Client: What surface does this antibody Fv cover on its target, a bacterial YdhR family protein?

The target: MAQKLVQINFHYAIPKQQLQAGTDEALALIQQAPGLIWKIWIYNDQDKIAGGIYLFENEDTARAYANGPVVASLKNSPVFSDFNVRLFDIMREQSQATHAYLGGSFPH

The starting design: VH: EVKLQESGGGLVQPGGSMKLSCVASGFTFSSHYMSWVRQSPEKGLEWVAEILTKLRSYATHYAESVKGKFIISRDDSKSRLYLQMNSLRAEDTGIYYCVLFSFFRYSFFYWGQGTSVTVSS VL: DIQLTQSPAFMAASPGEKVTITCSVSSSDIDIFVHWYQQKSETSPKPWIYGTSYLASGVPVRFSGSGSGTSYSLTISSMEAEDAATYYCQQLDEYPYTFGGGTKLEIK

Modelled complex:
């Protein structure tokens, strides 16, 4: 089962404090995402770009999240635009040699 | 379904105190900012206070008209929002609503039915 | 603080008339999102339009919201008797959160 990385970026048209309200509301939903190993939550308040880098156990769980209700809710929000959702394979040897934590395989 | 139900209103004399309560259900209460909004014939709708989540250290924000008099608080284990109101004056009279900020709807998307507070001699 | 000024304070409209309610914003430095609430006698406010232009669930398509900068509006393309209510605009972008003074709309 090859791990899969999802990268999501979007523009936000609101102050950072209100973006934080959204991250707080989404936290429990994303913690429960099937097959999620970890998420790095990212933002750049100068460029008004936010998103995440997600590591999933396999392609099926990555695609289910990318096409799932959490991402759909973000896309339907009036305060977000310019969505970019991409799935990536991982160059495991180079990533581990540069100390990336890939979570290993945990039983589910 | 989201439900918000206020209680604790009534008649109080000027200078008195009163504590409002709001019971929440149908959503993950601990993940949401919560506010009180009041309404009177003279001033219409007026935001009163907001309390943030545990991740934000339960930070609080108040309208200038109530700073130092009112204390918003929450108990996430009971899904309850509170408003302690002190040094009450006639201008604090109104209907007090418990409101849920919904980020995905980017608004005060859910309101309780309100509880009436009357400050009168 | 961001001040919201609604206009008019009162109006009446005949069935079928176009209605426009305006919400003016004191600050011109940034765009905000304006939210609209409908309130009928002896009930709590109901979300009506959020994020300036998104209709809340169950709101008839004859309603629309628009605006930017310092001028925002709620429009009813064809007035119906059930639309008689008080409408409030609101902002949630900066503390203190503020409401407009309300517009009482009556049916002729």

Consultant: It covers a helix bearing Q18, A21 and the acidic D24 and E25, the preceding loop around I14, and a neighboring stretch from S73 to F80. Binder residues carry H: or L: for heavy or light chain, target residues have no prefix, and each chain is numbered sequentially. Every structure and outcome here is a computed prediction, not a measurement.

Client: What do H:L55R, H:F104L and L:L92Q do?

Consultant: They are predicted to destabilize the complex greatly. The pose shifts: H:55 moves from D24 to L27, H:104 leaves S73 and L74 for E25 and A26, and L:92 loses its backbone hydrogen bond to Q18. No single mutation can be blamed.

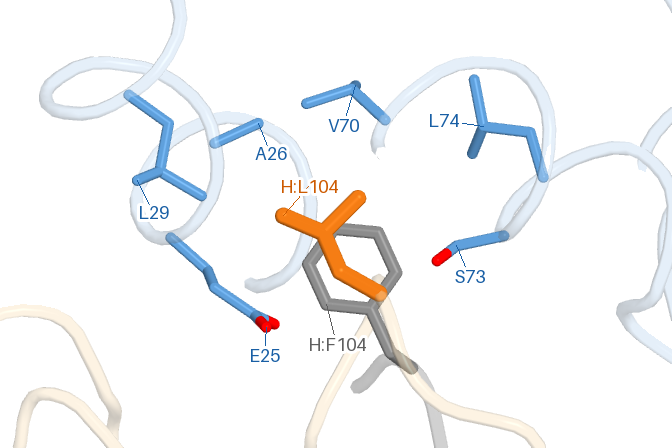
H:F104L near E25, A26, S73 and L74, with the old side chain gray, the new one orange and target residues blue. Here and below, any dashes link polar atoms that lie close in one sampled model; the discussion ignores those that don't recur across predictions.

Client: And H:R56Q with H:Y106F?

Consultant: This variant is expected to hurt. In CDR-H2, glutamine replaces the salt bridge to D24 with a neutral hydrogen bond and loses T23. H:F106 keeps the tyrosine's packing, so the lost charge is a plausible cause.

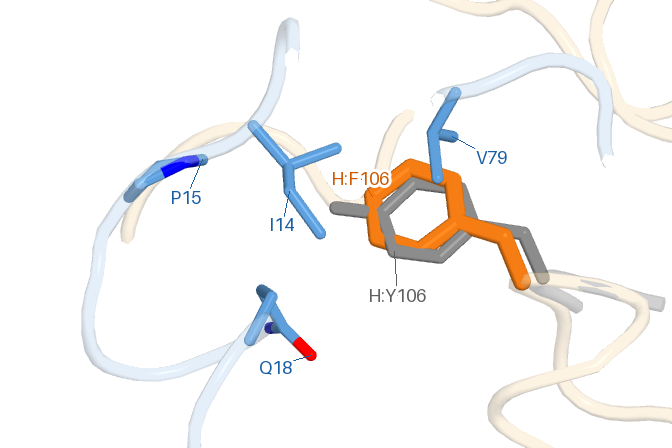
H:Y106F beside I14, Q18 and V79.

Client: What about H:Y33F and H:T53E?

Consultant: They are expected to hurt badly, and no reliable pose emerges. Phenylalanine lacks the hydroxyl that bonds to the A21 backbone, while glutamate may repel D24, the threonine's former partner.

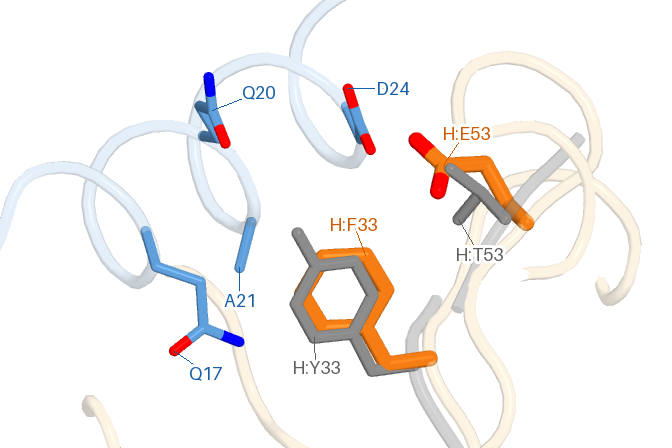
H:Y33F and H:T53E laid onto the earlier pose, near A21 and D24.

Client: Suppose we make H:S102N and L:Y95F?

Consultant: The variant is predicted to bind more weakly. H:102 only grazes E25 either way, while L:95 loses both its hydrogen bond and its packing with Q17. H:F103 also slips off Q18.

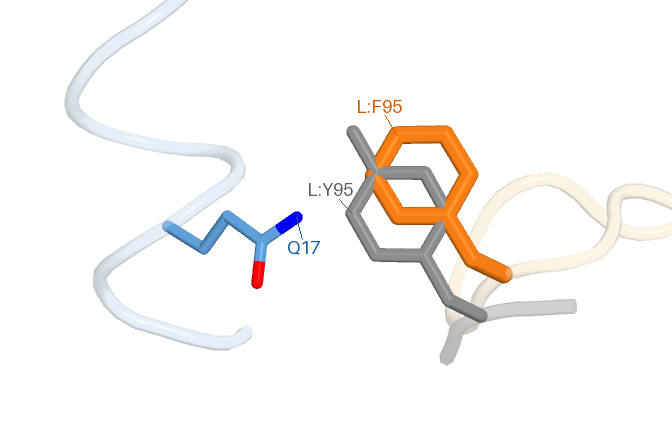
L:Y95F near Q17.

Client: How do H:S31K, H:Y106M and L:G51V fare?

Consultant: Much weaker binding is predicted. Methionine loses the ring's contacts with I14, Q18 and V79, although L:V51 reaches V79. The lysine stays peripheral, and H:T53 lets go of D24.

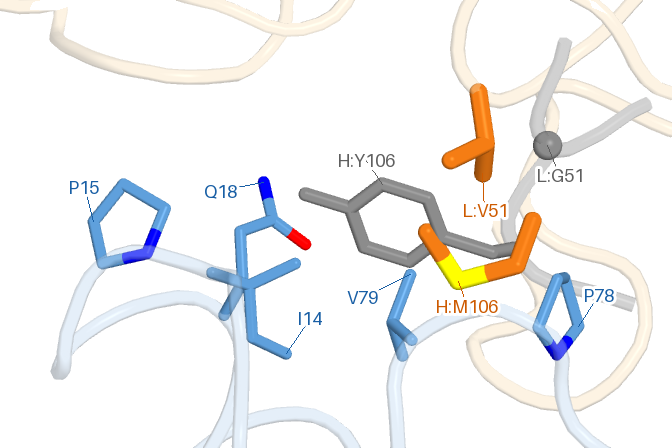
H:Y106M and L:G51V near I14, Q18, P78 and V79.

Client: Take H:T53D, H:F103S and H:Y106I.

Consultant: These are predicted to destabilize the complex severely, leaving its arrangement uncertain. Serine cannot fill the space H:F103 occupies among I14, G22 and F80, and aspartate may repel D24.

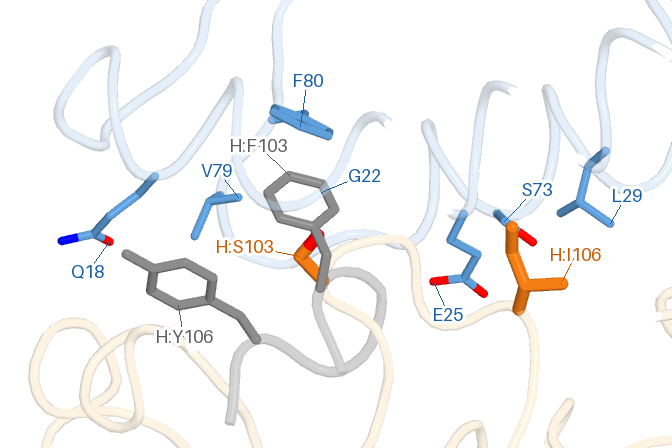
H:F103S and H:Y106I near Q18, G22, V79 and F80.

Client: What happens with H:Y33I and H:F103N?

Consultant: They are expected to hurt greatly, again without a trustworthy pose. Both rings lie against A21 in the starting design, and shorter side chains may leave that helix face unsupported.

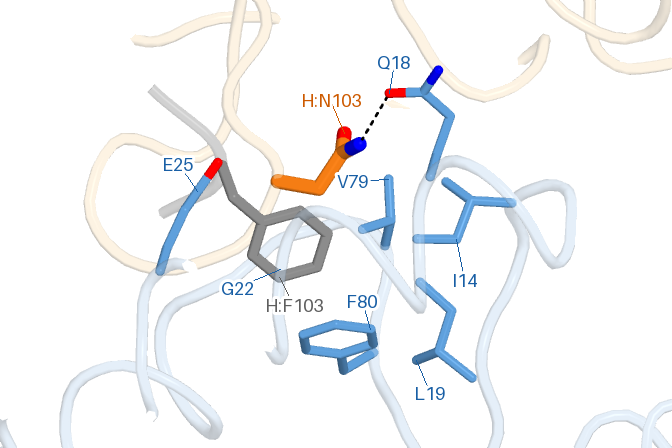
H:F103N near I14, Q18, G22 and F80.

Client: And H:R56Q paired with H:F101L?

Consultant: The pair is predicted to bind far more weakly, with no dependable placement. It removes the charge facing D24 and the CDR-H3 ring against A21, and either loss may contribute.

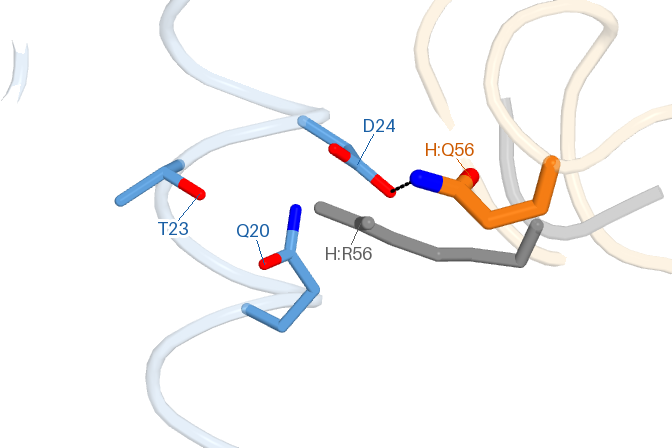
H:R56Q near Q20, T23 and D24.

Client: What about H:S31N, H:F103Y and L:Y95M?

Consultant: Weaker binding is predicted. H:Y103 keeps G22, E25 and F80 and reaches L74, but gives up I14, Q18 and A21. L:M95 loses Q17, while H:31 stays marginal.

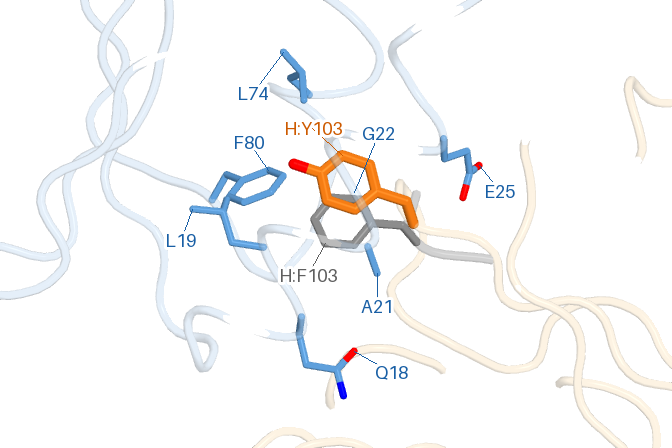
H:F103Y near G22, E25, L74 and F80.

Client: How about H:Y106Q and L:Y95W?

Consultant: Little change is expected. Glutamine makes no lasting target contact, while tryptophan rests on Q17 without the hydrogen bond. H:Y33 switches from A21 to Q20 and D24, which may compensate.

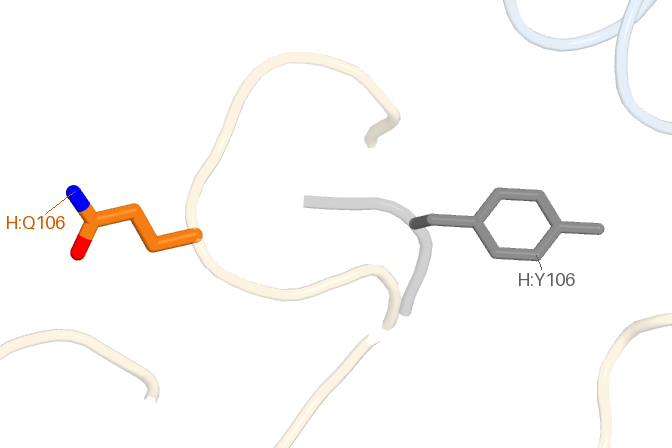
H:Y106Q with the old binder laid onto the new pose, and no target residue close enough to draw.

Client: And H:Y106V with L:D93W?

Consultant: Predicted binding stays about the same. Valine touches only P78, but in CDR-L3 the tryptophan covers A13, I14 and P15 and bonds to Q18 through its backbone. That gain may offset the lost ring.

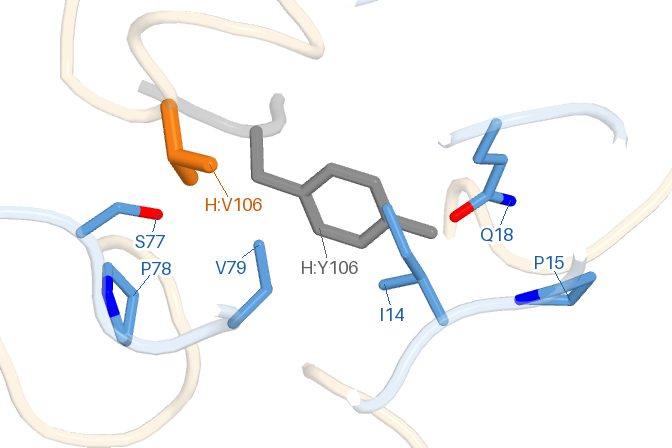
H:Y106V near I14, Q18, P78 and V79.

Client: What do H:S31D and L:Y95I do?

Consultant: They are expected to make little difference, so the starting design remains the running best. H:31 still only brushes D24, E25 and A28. L:I95 loses Q17, suggesting that this contact is dispensable and cannot alone explain the earlier setbacks.

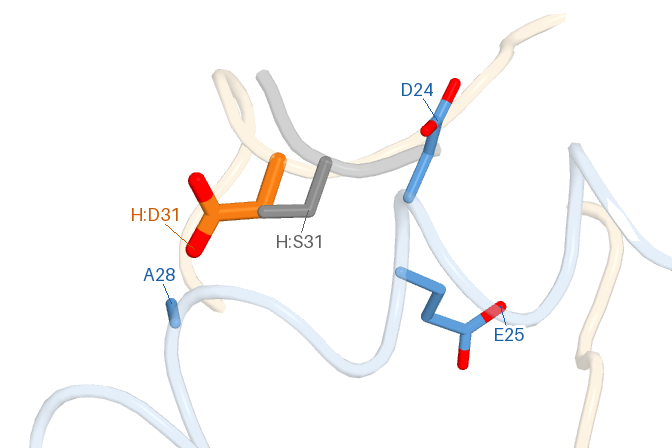
H:S31D near D24, E25 and A28.

Client: What about H:R56Q with L:Y54R?

Consultant: This is predicted to stabilize the complex, and becomes the running best. In CDR-L2, L:R54 keeps P78 and trades packing on S77 for a hydrogen bond to the N76 backbone. H:Q56 packs on Q20 and D24, hydrogen bonding to the latter. Since both earlier H:R56Q variants fare poorly, L:R54 is the likelier contributor, though it is never tested alone.

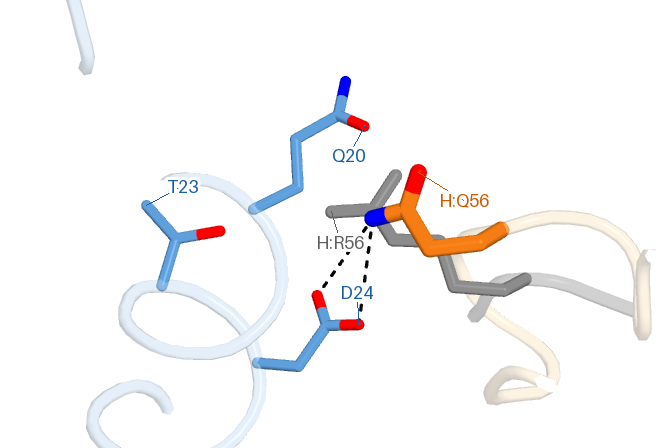
H:R56Q beside Q20, T23 and D24.

Client: On that background, what do H:T53V and H:F103R do?

Consultant: They are expected to help, and both carry forward. Valine packs on D24 without the threonine's hydrogen bond, and H:Y33 now supplies one. Arginine gives up I14, G22, V79 and F80, but hydrogen bonds to Q18 and keeps the backbone bond to E25. Its long stem still packs on Q18 and A21, which may distinguish it from serine and asparagine.

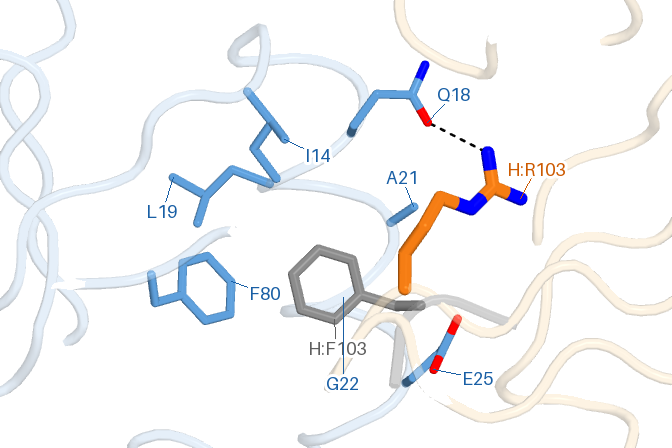
H:F103R near Q18, A21 and E25.

Client: And adding H:Q56R, H:R105E and L:D93E?

Consultant: Tighter binding is predicted, making this the running best. H:R56 restores the salt bridge to D24. H:E105 loses a hydrogen bond to S73 but keeps its packing there and its backbone bond to S77. L:E93 contacts P15 and Q18 as the aspartate does. The salt bridge is the clearest gain, though the mutations come together.

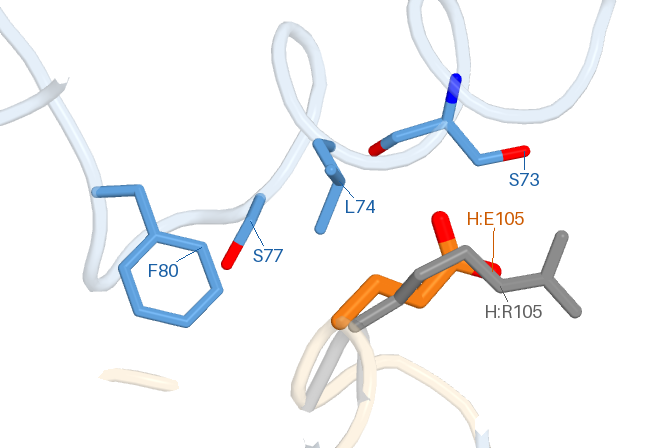
H:R105E near S73 and S77.

Client: What follows from H:Y106L and L:Y97S?

Consultant: They are predicted to destabilize the complex. Leucine keeps P78 and V79 but misses I14, and serine loses the tyrosine's hydrogen bond to Q18. H:R103 also stops packing on Q18, so a looser hold there may matter.

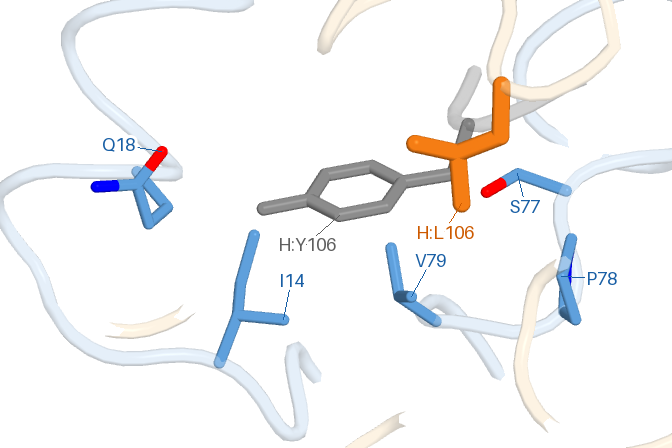
H:Y106L near I14, P78 and V79.

Client: How about H:V53I and L:R54S?

Consultant: No real change is expected, and the running best stands. Isoleucine packs on D24 like valine. Serine keeps P78 but loses the N76 bond, which cautions against calling that bond essential.

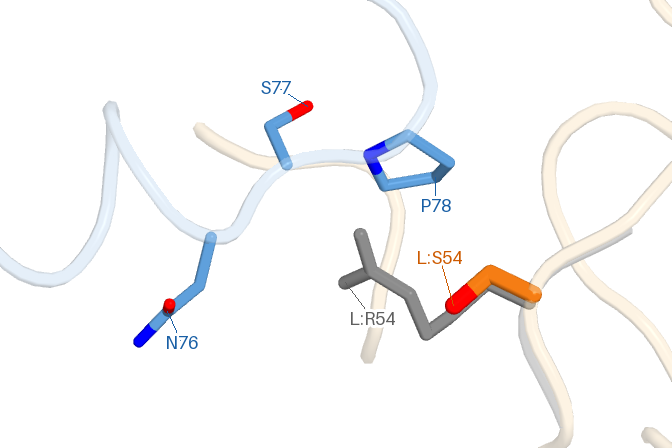
L:R54S near N76, S77 and P78.

Client: And H:S102Y, H:F104M and H:Y106I?

Consultant: The variant is predicted to bind far more weakly. H:102 loses the hydrogen bond to E25 that serine makes in the running best. Methionine keeps L74 but shifts from A26 and V70 toward G22 and F80, and isoleucine abandons I14, P78 and V79. Together they probably unsettle CDR-H3.

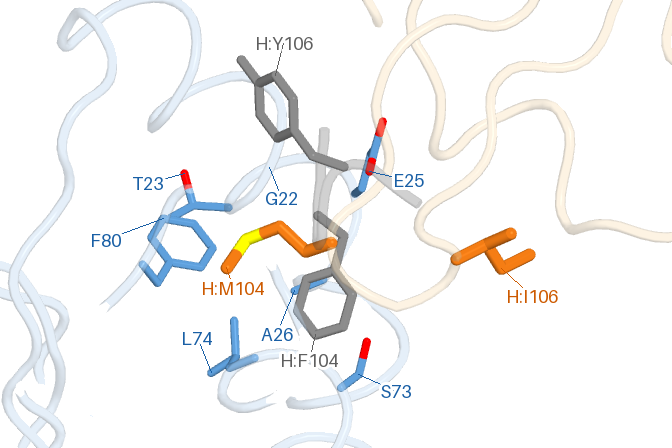
H:F104M and H:Y106I near G22, E25, S73, L74 and F80.

Client: Which design is best overall?

Consultant: The one carrying H:T53V, H:F103R, H:R105E, L:Y54R and L:D93E, with H:R56 restored. It is predicted to bind far more tightly than the starting design, with a confidently modelled interface.

Its sequence: VH: EVKLQESGGGLVQPGGSMKLSCVASGFTFSSHYMSWVRQSPEKGLEWVAEILVKLRSYATHYAESVKGKFIISRDDSKSRLYLQMNSLRAEDTGIYYCVLFSRFEYSFFYWGQGTSVTVSS VL: DIQLTQSPAFMAASPGEKVTITCSVSSSDIDIFVHWYQQKSETSPKPWIYGTSRLASGVPVRFSGSGSGTSYSLTISSMEAEDAATYYCQQLEEYPYTFGGGTKLEIK

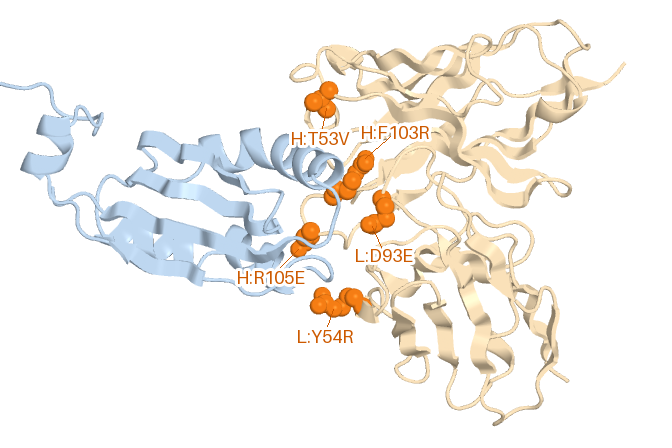
The final complex, with the target pale blue, the binder pale orange and side chains that differ from the start as orange spheres.

Client: So what does this target want from a binder?

Consultant: The predictions favor surrounding D24 with arginine at H:56, tyrosine at H:33 and a neutral, branched residue at H:53. E25 takes hydrogen bonds from serine at H:102 and the backbone of H:103 and H:104. Q18 suits polar partners: arginine at H:103, tyrosine at L:97 and the L:93 backbone. Aromatic rings cover the nonpolar patches, H:F104 on A26, V70 and L74, and H:Y106 and L:F33 on I14 and V79.

The predictions argue against acids at H:53, short polar residues at H:103 and replacing H:Y33, though each appears only alongside other mutations. Replacing H:Y106 is at best neutral in these combinations, while H:31, L:54 and L:95 appear more tolerant.